# A nanobody against the MPN domain of CV_3079

The target is the MPN domain of the UPF0758 protein CV_3079 from Chromobacterium violaceum.

Target sequence: ALSSPQQVRDYLRLSIGRREVETFVVIFLSAQNRLIEVEEVFKGTLTETRVYPREVLRRALRHNAAALIIAHNHPSGVSEPSSADRVLTDTLKRALELVDIRLLDHFVVTGGHAESFAERGWL

Starting nanobody (VHH): QVQLVESGGGVVQTGDSLMLSCTVSGHTSSSAAFGWFRQTPRKQREFVAAILVEYDLPIYGNSVKGRFTVSRDNAKNMVYLRMNSLKPEDTAVYFCAVVDEYTPGVSRPSSYYYWGQGTQVTVSS

This is the structural model for those sequences.
């Protein structure tokens, strides 16, 4: 199980950190913070990739998730979140609150690093 | 002001289907949520289903998931609740409700500002 922030970071770096295509991943968690599922929700070039709150909400409800962690990689190797990443995160947090689902963190991931929104105080 | 009028209630047998309608008068925004709640004597209103207008996304209470379907017809200003496989425990007064702006926890009655007067559904064994 993914029981610590470091285990989550290590998992994300190994799974998407080195990908050459921007990939958006959602980790679905139970009310007891146990892993339900990990899904790759979107793939594509950063400027052409859109993350739709509707699709994230729909999948979270299907899994009966109580909490989510989201992540995406930057193929450039720069783990600093963009302004678009921050807007997306805020949008998803507000949408998930409509259905009483907690957004616990958003990680921006490279091969060598995983930057946490929560540690920045952005969540 | 928003007005809501429920219709379609009645007396049915266990296992039957029934469709409730909610006629919506007045303006609602794309941020609105419509909810269906039900109430039996001596109990608080129970969440049945909701639909988030912006996302066209239904949400269901655990007791009705898989049996009930909420939908919306924007052109007709109607919200529907199709109830399949009805059980005696579904007997209640059913209310349609709306909130016109973002409200956390759409399963909570306190999140809704406008309510219809309700329609009785009675399921005989």
């Amino acid at each position: 199980a993914l029981s610590s922030p470091q285990q989550v970071r290590d998992y994300l770096r190994l799974s998407i950190g080195r990908r050459e295509v921007e990939t958006f991943v959602v980790i679905f968690l139970s009310a007891q913070n146990r892993l339900i599922e990990v899904e790759e929700v979107f793939k594509g070039t950063l400027t052409e990739t859109r993350v739709y709150p509707r699709e994230v909400l729909r999948r979270a409800l299907r899994h009966n998730a109580a909490a989510l962690i989201i992540a995406h990689n930057h193929p450039s190797g720069v783990s600093e979140p963009s302004s678009a990443d921050r807007v997306l995160t805020d949008t998803l947090k507000r949408a998930l609150e409509l259905v009483d689902i907690r957004l616990l963190d958003h990680f921006v991931v490279t091969g060598g690093h995983a930057e946490s929104f929560a540690e920045r105080g952005w969540l | 002001q928003v007005q809501l009028v429920e219709s379609g209630g009645g007396v049915v047998q266990t296992g039957d289907s029934l469709m409730l309608s909610c006629t919506v008068s007045g303006h609602t925004s794309s941020s609105a949520a419509f909810g269906w709640f039900r109430q039996t004597p001596r109990k608080q209103r129970e969440f049945v289903a909701a639909i988030l207008v912006e996302y066209d996304l239904p949400i269901y209470g655990n007791s009705v998931k898989g049996r009930f379907t909420v939908s919306r017809d924007n052109a007709k200003n109607m919200v529907y609740l199709r109830m399949n496989s009805l059980k005696p425990e579904d007997t209640a007064v059913y209310f349609c409700a709306v909130v016109d702006e973002y409200t956390p926890g759409v399963s909570r009655p306190s999140s809704y500002y406008y309510w219809g007067q309700g329609t009785q559904v009675t399921v005989s064994s």

The site is largely helical. One stretch of the target supplies Pro53, Arg54, Leu57, Arg58 and Leu61, another supplies Ala95, Glu97, Leu98 and Val99, and Asn64 and Asp100 lie in loops. The starting binder meets both stretches with CDR2, while CDR3 lies along target Glu97, Leu98 and Asp100.

All structures and binding outcomes here are computational estimates, and none has been measured. Each mutant is compared with the parent sequence, meaning the best design up to that point. Residues are numbered sequentially along each chain, without an antibody numbering scheme.

## 1. Y102A

Binder Tyr102, in CDR3, rests against target Leu98. Trimming it to alanine is predicted to improve binding, and Y102A enters the parent sequence. Ala102 still reaches Leu98, although binder Gly105 loses its backbone hydrogen bond with target Glu97. The ring appears dispensable, but the contacts do not explain why removing it helps.

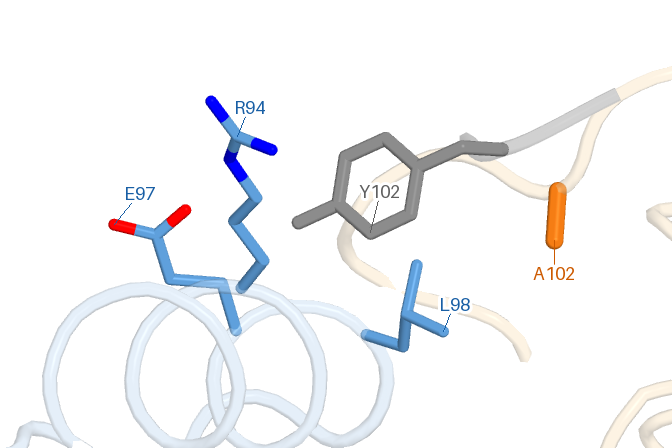
Y102A near target Arg94, Glu97 and Leu98, with the old side chain in gray, the new one in orange and target residues in blue. Throughout, dashed lines are the polar contacts of just the one model drawn; a bond that most other predictions lack is treated as absent in the text.

## 2. Y55F

In CDR2, binder Tyr55 lies against target Pro53, Arg54, Leu57 and Ala95 and makes a backbone hydrogen bond to Arg54. The phenylalanine mutant is a poorer predicted binder and is set aside. Its ring keeps Pro53, Leu57 and Ala95 but loses both the packing and the hydrogen bond with Arg54. The tyrosine hydroxyl may help seat the residue where those interactions can form.

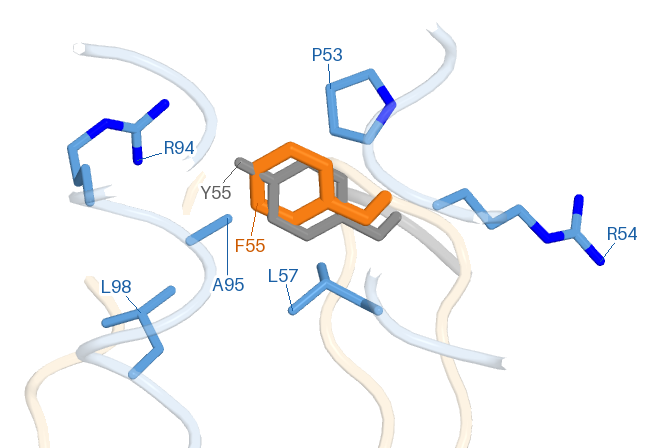
Y55F among target Pro53, Arg54, Leu57, Arg94, Ala95 and Leu98.

## 3. Y55G

Glycine removes the whole side chain of binder Tyr55, which spans target Pro53, Arg54, Leu57 and Ala95. The mutation is computed to be strongly unfavorable, so tyrosine stays. No reliable complex emerges, probably because nothing is left to bridge the two helical stretches at this point.

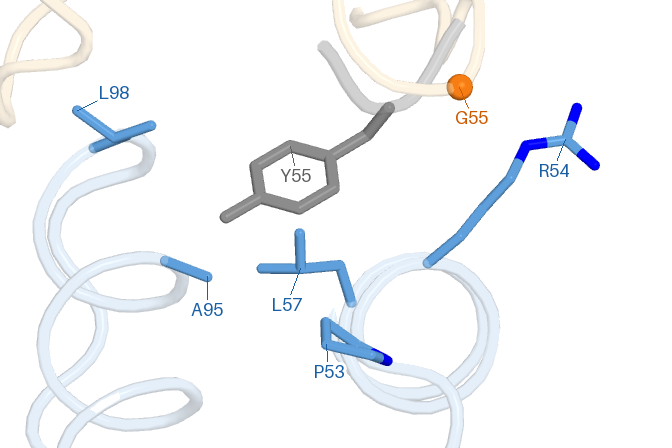
Y55G laid onto the parent's pose, with target Pro53, Arg54, Leu57, Ala95 and Leu98.

## 4. Y55V

Valine offers a short, branched hydrophobic group in place of the binder's Tyr55 ring, against the same target patch around Pro53 and Ala95. This mutant is predicted to bind far worse and is dropped. It cannot be placed on the target with confidence. Valine presumably lacks the reach and flat face needed to cover the patch.

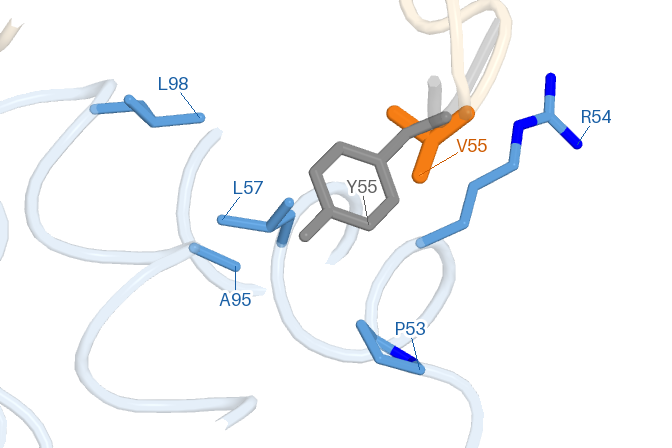
Y55V superimposed on the parent's pose, beside target Pro53, Arg54, Leu57, Ala95 and Leu98.

## 5. G105Y

Binder Gly105, in CDR3, makes backbone hydrogen bonds with target Leu98 and Asp100 in the current parent. Tyrosine here is predicted to impair binding severely, and glycine is retained. The mutant has no dependable binding pose. Main-chain bonding requires a close approach, so a large ring may crowd the target or disfavor a loop shape that glycine allows.

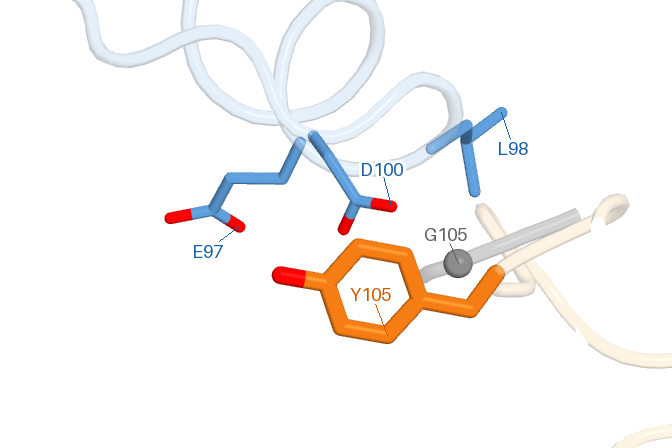
G105Y laid onto the parent's pose, near target Glu97, Leu98 and Asp100.

## 6. A32I

Binder Ala32 sits in CDR1 and has no consistent contact with the target. With isoleucine, the nanobody is a better predicted binder, and A32I is carried forward alongside Y102A.

Ile32 reaches target Leu98. Binder Gly105 regains its backbone bond with target Glu97, and binder Lys65 gains a hydrogen bond to target Asn64. In exchange, binder Ala102 and Pro104 lose their packing against Leu98 and Glu97, respectively. The longer hydrocarbon side chain probably covers Leu98 more effectively, with CDR3 adjusting around it.

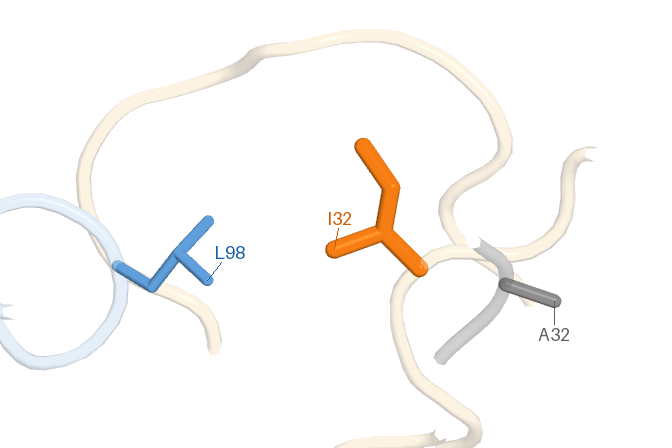
A32I and target Leu98.

## 7. R108M

Binder Arg108, in CDR3, forms a salt bridge with target Asp100. Methionine, long but uncharged, is computed to be highly unfavorable and is not kept. Met108 finds no lasting partner on the target. Binder Leu57 also loses target Leu61, and the bond from binder Lys65 to target Asn64 disappears. Losing the charge pair is a likely contributor, since methionine has little to offer a carboxylate.

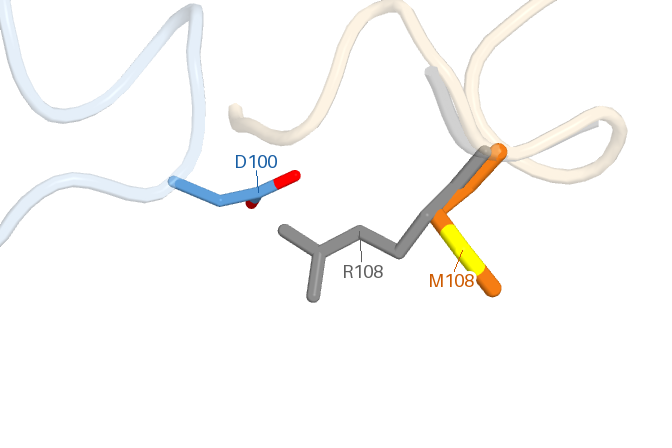
R108M and target Asp100.

## 8. T103V

Binder Thr103, in CDR3, only grazes target Leu98. Valine, which swaps its hydroxyl for a methyl group, leaves predicted binding about the same, and the parent sequence stands. Val103 brushes target Glu97 and Leu98, while binder Lys65 loses its bond to target Asn64. The position seems too peripheral for extra hydrophobicity to pay.

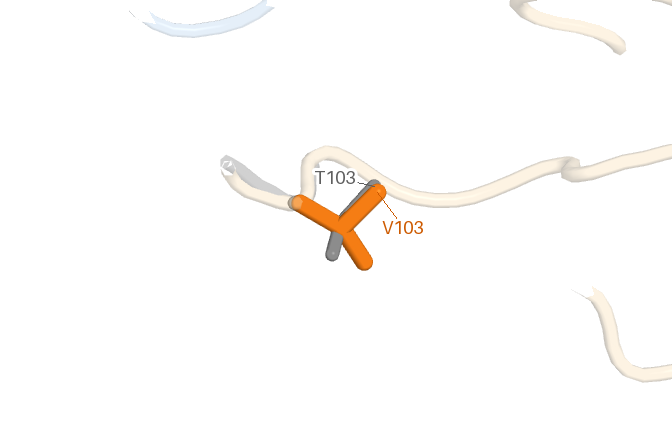
T103V, with no target residue close enough to be drawn.

## 9. R108K

Lysine preserves the positive charge with which binder Arg108 pairs with target Asp100. The mutant is predicted to bind much worse, so arginine remains. Lys108 still forms the salt bridge, though binder Asp56 in CDR2 loses a backbone hydrogen bond to target Arg54. Charge alone thus appears insufficient. Arginine's longer reach and planar guanidinium group may hold the carboxylate in a geometry that lysine cannot match.

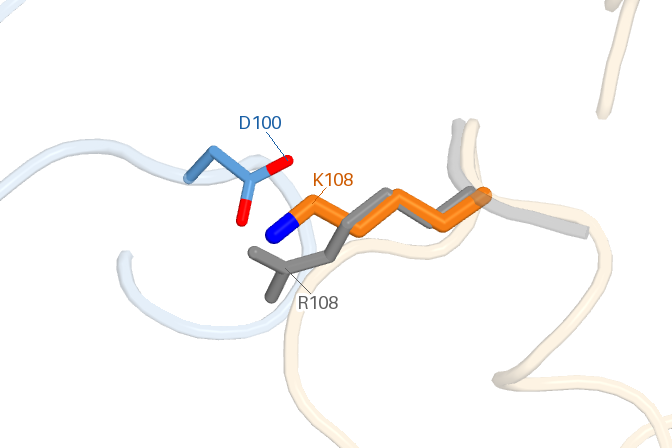
R108K and target Asp100.

## 10. P58F

Binder Pro58, in CDR2, makes only glancing contact with target Leu61. Phenylalanine is computed to be roughly neutral and is not adopted. The new ring has no persistent target contact. Next to it, binder Leu57 gains target Arg54 and loses Leu61, and binder Asp56 loses its backbone bond to Arg54. The loop seems to rearrange its contacts for no net benefit.

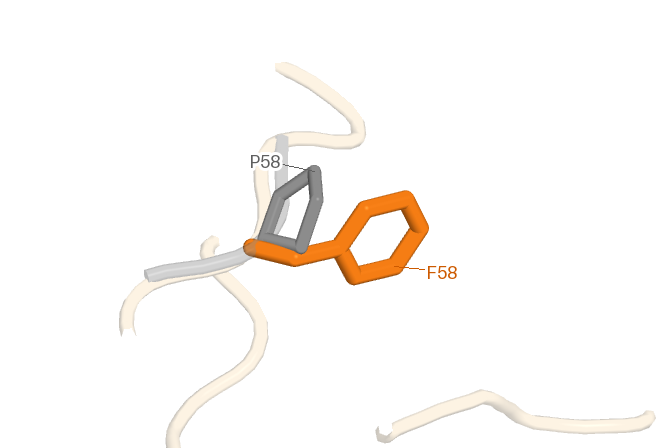
P58F, with no target residue near enough to be shown.

## 11. L57I

The binder's Leu57, in CDR2, nestles against the target's Leu57, Arg58 and Leu61. Its isomer isoleucine is predicted to impair binding greatly, and leucine is kept. The mutant yields no trustworthy arrangement on the target. Since size and hydrophobicity hardly change, shape is the likely cause: isoleucine branches next to the backbone and may fit this helix face poorly.

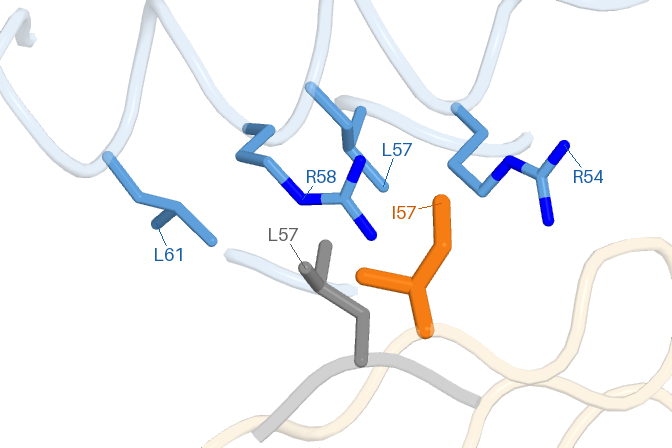
L57I in the binder, facing target Arg54, Leu57, Arg58 and Leu61.

## 12. Y55L

Leucine puts a sizeable aliphatic group where binder Tyr55 meets target Pro53, Arg54, Leu57 and Ala95. The result is a far poorer predicted binder, and the parent sequence is unchanged. As with glycine and valine, no credible pose is found. Among the replacements tried, only phenylalanine holds a pose, which suggests that the patch needs an aromatic ring and is best served by tyrosine.

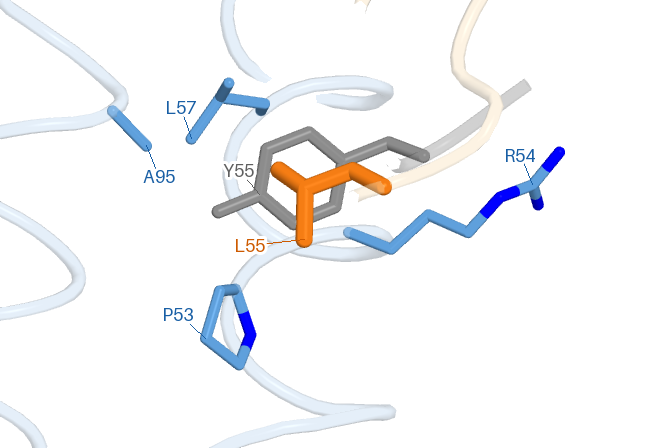
Y55L with target Pro53, Arg54, Leu57 and Ala95.

## 13. V106Y

Binder Val106, in CDR3, touches target Leu98 and shares a main-chain hydrogen bond with it. Tyrosine is computed to be very unfavorable here and is discarded. The modelled complex is too uncertain to assign contacts. As at neighboring Gly105, a bulky ring may keep the two backbones from approaching closely enough to bond.

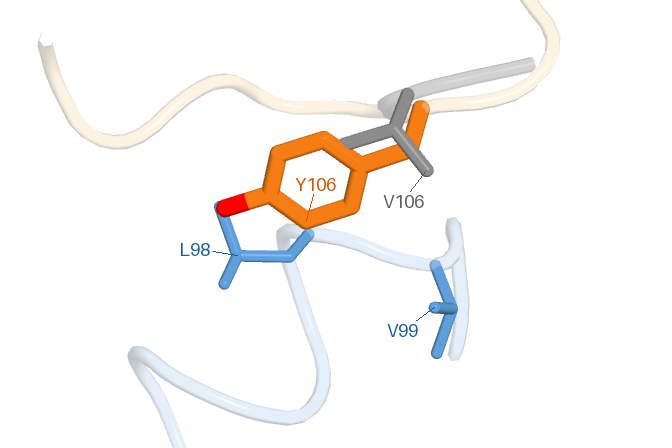
V106Y overlaid on the parent's pose, beside target Leu98 and Val99.

## 14. I59L

Binder Ile59, in CDR2, contacts target Val99 in the current parent, though it no longer reaches Leu61 as it did at the start. Leucine is predicted to bind better, and I59L joins A32I and Y102A in the parent sequence.

Leu59 touches both Leu61 and Val99. Branching farther from the backbone probably lets it span these hydrophobic residues, one from each helical stretch. The hydrogen bond from binder Lys65 to target Asn64 is lost, so that bond appears dispensable.

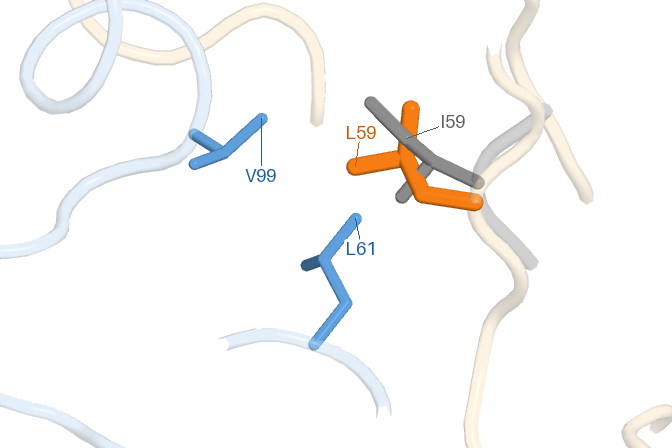
I59L with target Leu61 and Val99.

## 15. L57V

Valine shortens binder Leu57, which lies against target Leu57, Arg58 and Leu61. This mutant is predicted to bind worse and is not retained. Val57 touches target Arg54 and Leu57 but misses Arg58 and Leu61. Binder Leu52 picks up target Val99, while binder Asp56 loses its backbone bond to Arg54.

Both valine and isoleucine branch close to the main chain, and both fall short, which points to leucine's shape as the requirement. The contacts do not show why valine is the milder change.

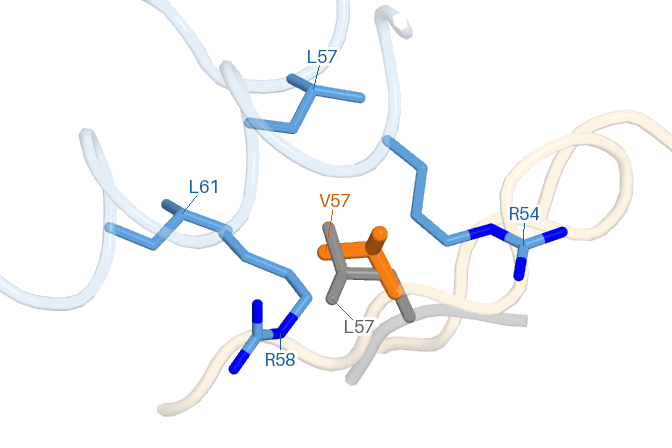
L57V in the binder, facing target Arg54, Leu57, Arg58 and Leu61.

## 16. T103V

Valine again replaces binder Thr103, which skims target Leu98, now in a parent containing Leu59. Here the mutation is computed to be unfavorable, and threonine stays. Val103 once more makes only marginal contact with target Glu97 and Leu98. The contacts do not account for the difference from the earlier neutral result, and neither background supports valine.

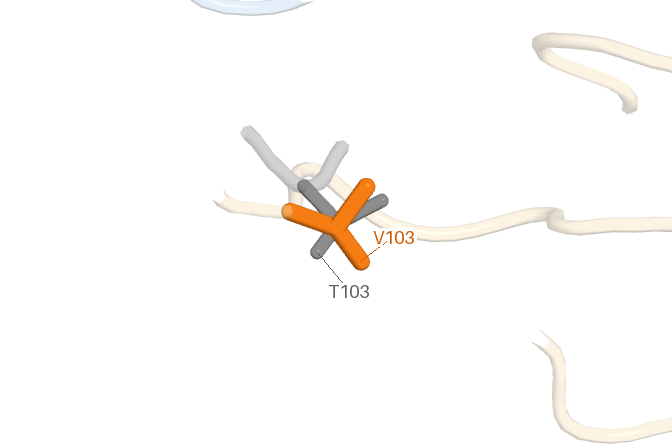
T103V in the Leu59 background, with no target residue close enough to be drawn.

## 17. R108K

The salt bridge from binder Arg108 to target Asp100 is revisited with lysine, this time in the Leu59 background. The mutant is a much poorer predicted binder, and arginine is kept. Lys108 maintains the salt bridge, but the nanobody shifts on the target. Taken with the earlier lysine and methionine mutants, this suggests that arginine helps set the binder's position as well as supplying charge.

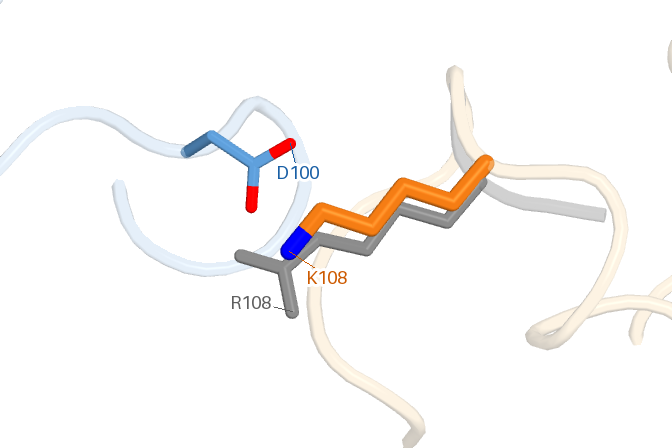
R108K in the Leu59 background, with target Asp100.

## 18. P104R

Binder Pro104, in CDR3, lightly brushes target Glu97, Leu98 and Asp100. Arginine makes no appreciable difference to predicted binding, so proline remains. Arg104 only skims Glu97 and forms no salt bridge, although binder Gly105 gains a backbone hydrogen bond to Asp100. A positive charge near acidic residues apparently adds little unless it is positioned to pair with them.

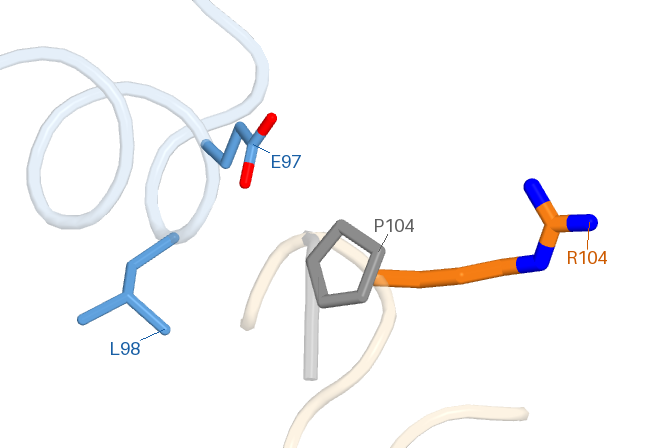
P104R near target Glu97 and Leu98.

## The resulting design

The best design is A32I+I59L+Y102A. It is predicted to bind far better than the starting nanobody, and its modelled interface is moderately confident.

Final sequence: QVQLVESGGGVVQTGDSLMLSCTVSGHTSSSIAFGWFRQTPRKQREFVAAILVEYDLPLYGNSVKGRFTVSRDNAKNMVYLRMNSLKPEDTAVYFCAVVDEATPGVSRPSSYYYWGQGTQVTVSS

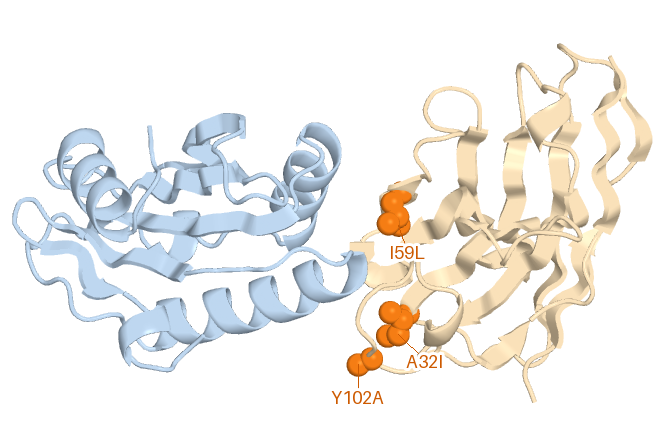
The whole final complex, with the target in pale blue, the binder in pale orange and the side chains changed by A32I+I59L+Y102A as orange spheres.

## What this target wants from a binder

The predictions favor closely fitted hydrophobic side chains across the two helical stretches. In CDR2, that means tyrosine at binder position 55, covering target Pro53, Arg54, Leu57 and Ala95, with backbone hydrogen bonds from binder Tyr55 and Asp56 to Arg54. Leucine is preferred at position 57, against target Leu57, Arg58 and Leu61, and at position 59, between target Leu61 and Val99.

Around target Leu98, the predictions favor isoleucine at binder position 32 and alanine over tyrosine at 102. Binder Gly105 and Val106 provide a compact segment that bonds to the target's main chain at Glu97 and Leu98. Beside them, target Asp100 is best matched by arginine at binder position 108.

The computed results argue against nonaromatic residues at binder position 55, side chains that branch next to the backbone at 57, and bulky rings at 105 or 106. Even conservative swaps, such as Y55F and R108K, carry a predicted cost. The substitutions tried at the marginal binder positions 58, 103 and 104 bring no predicted gain.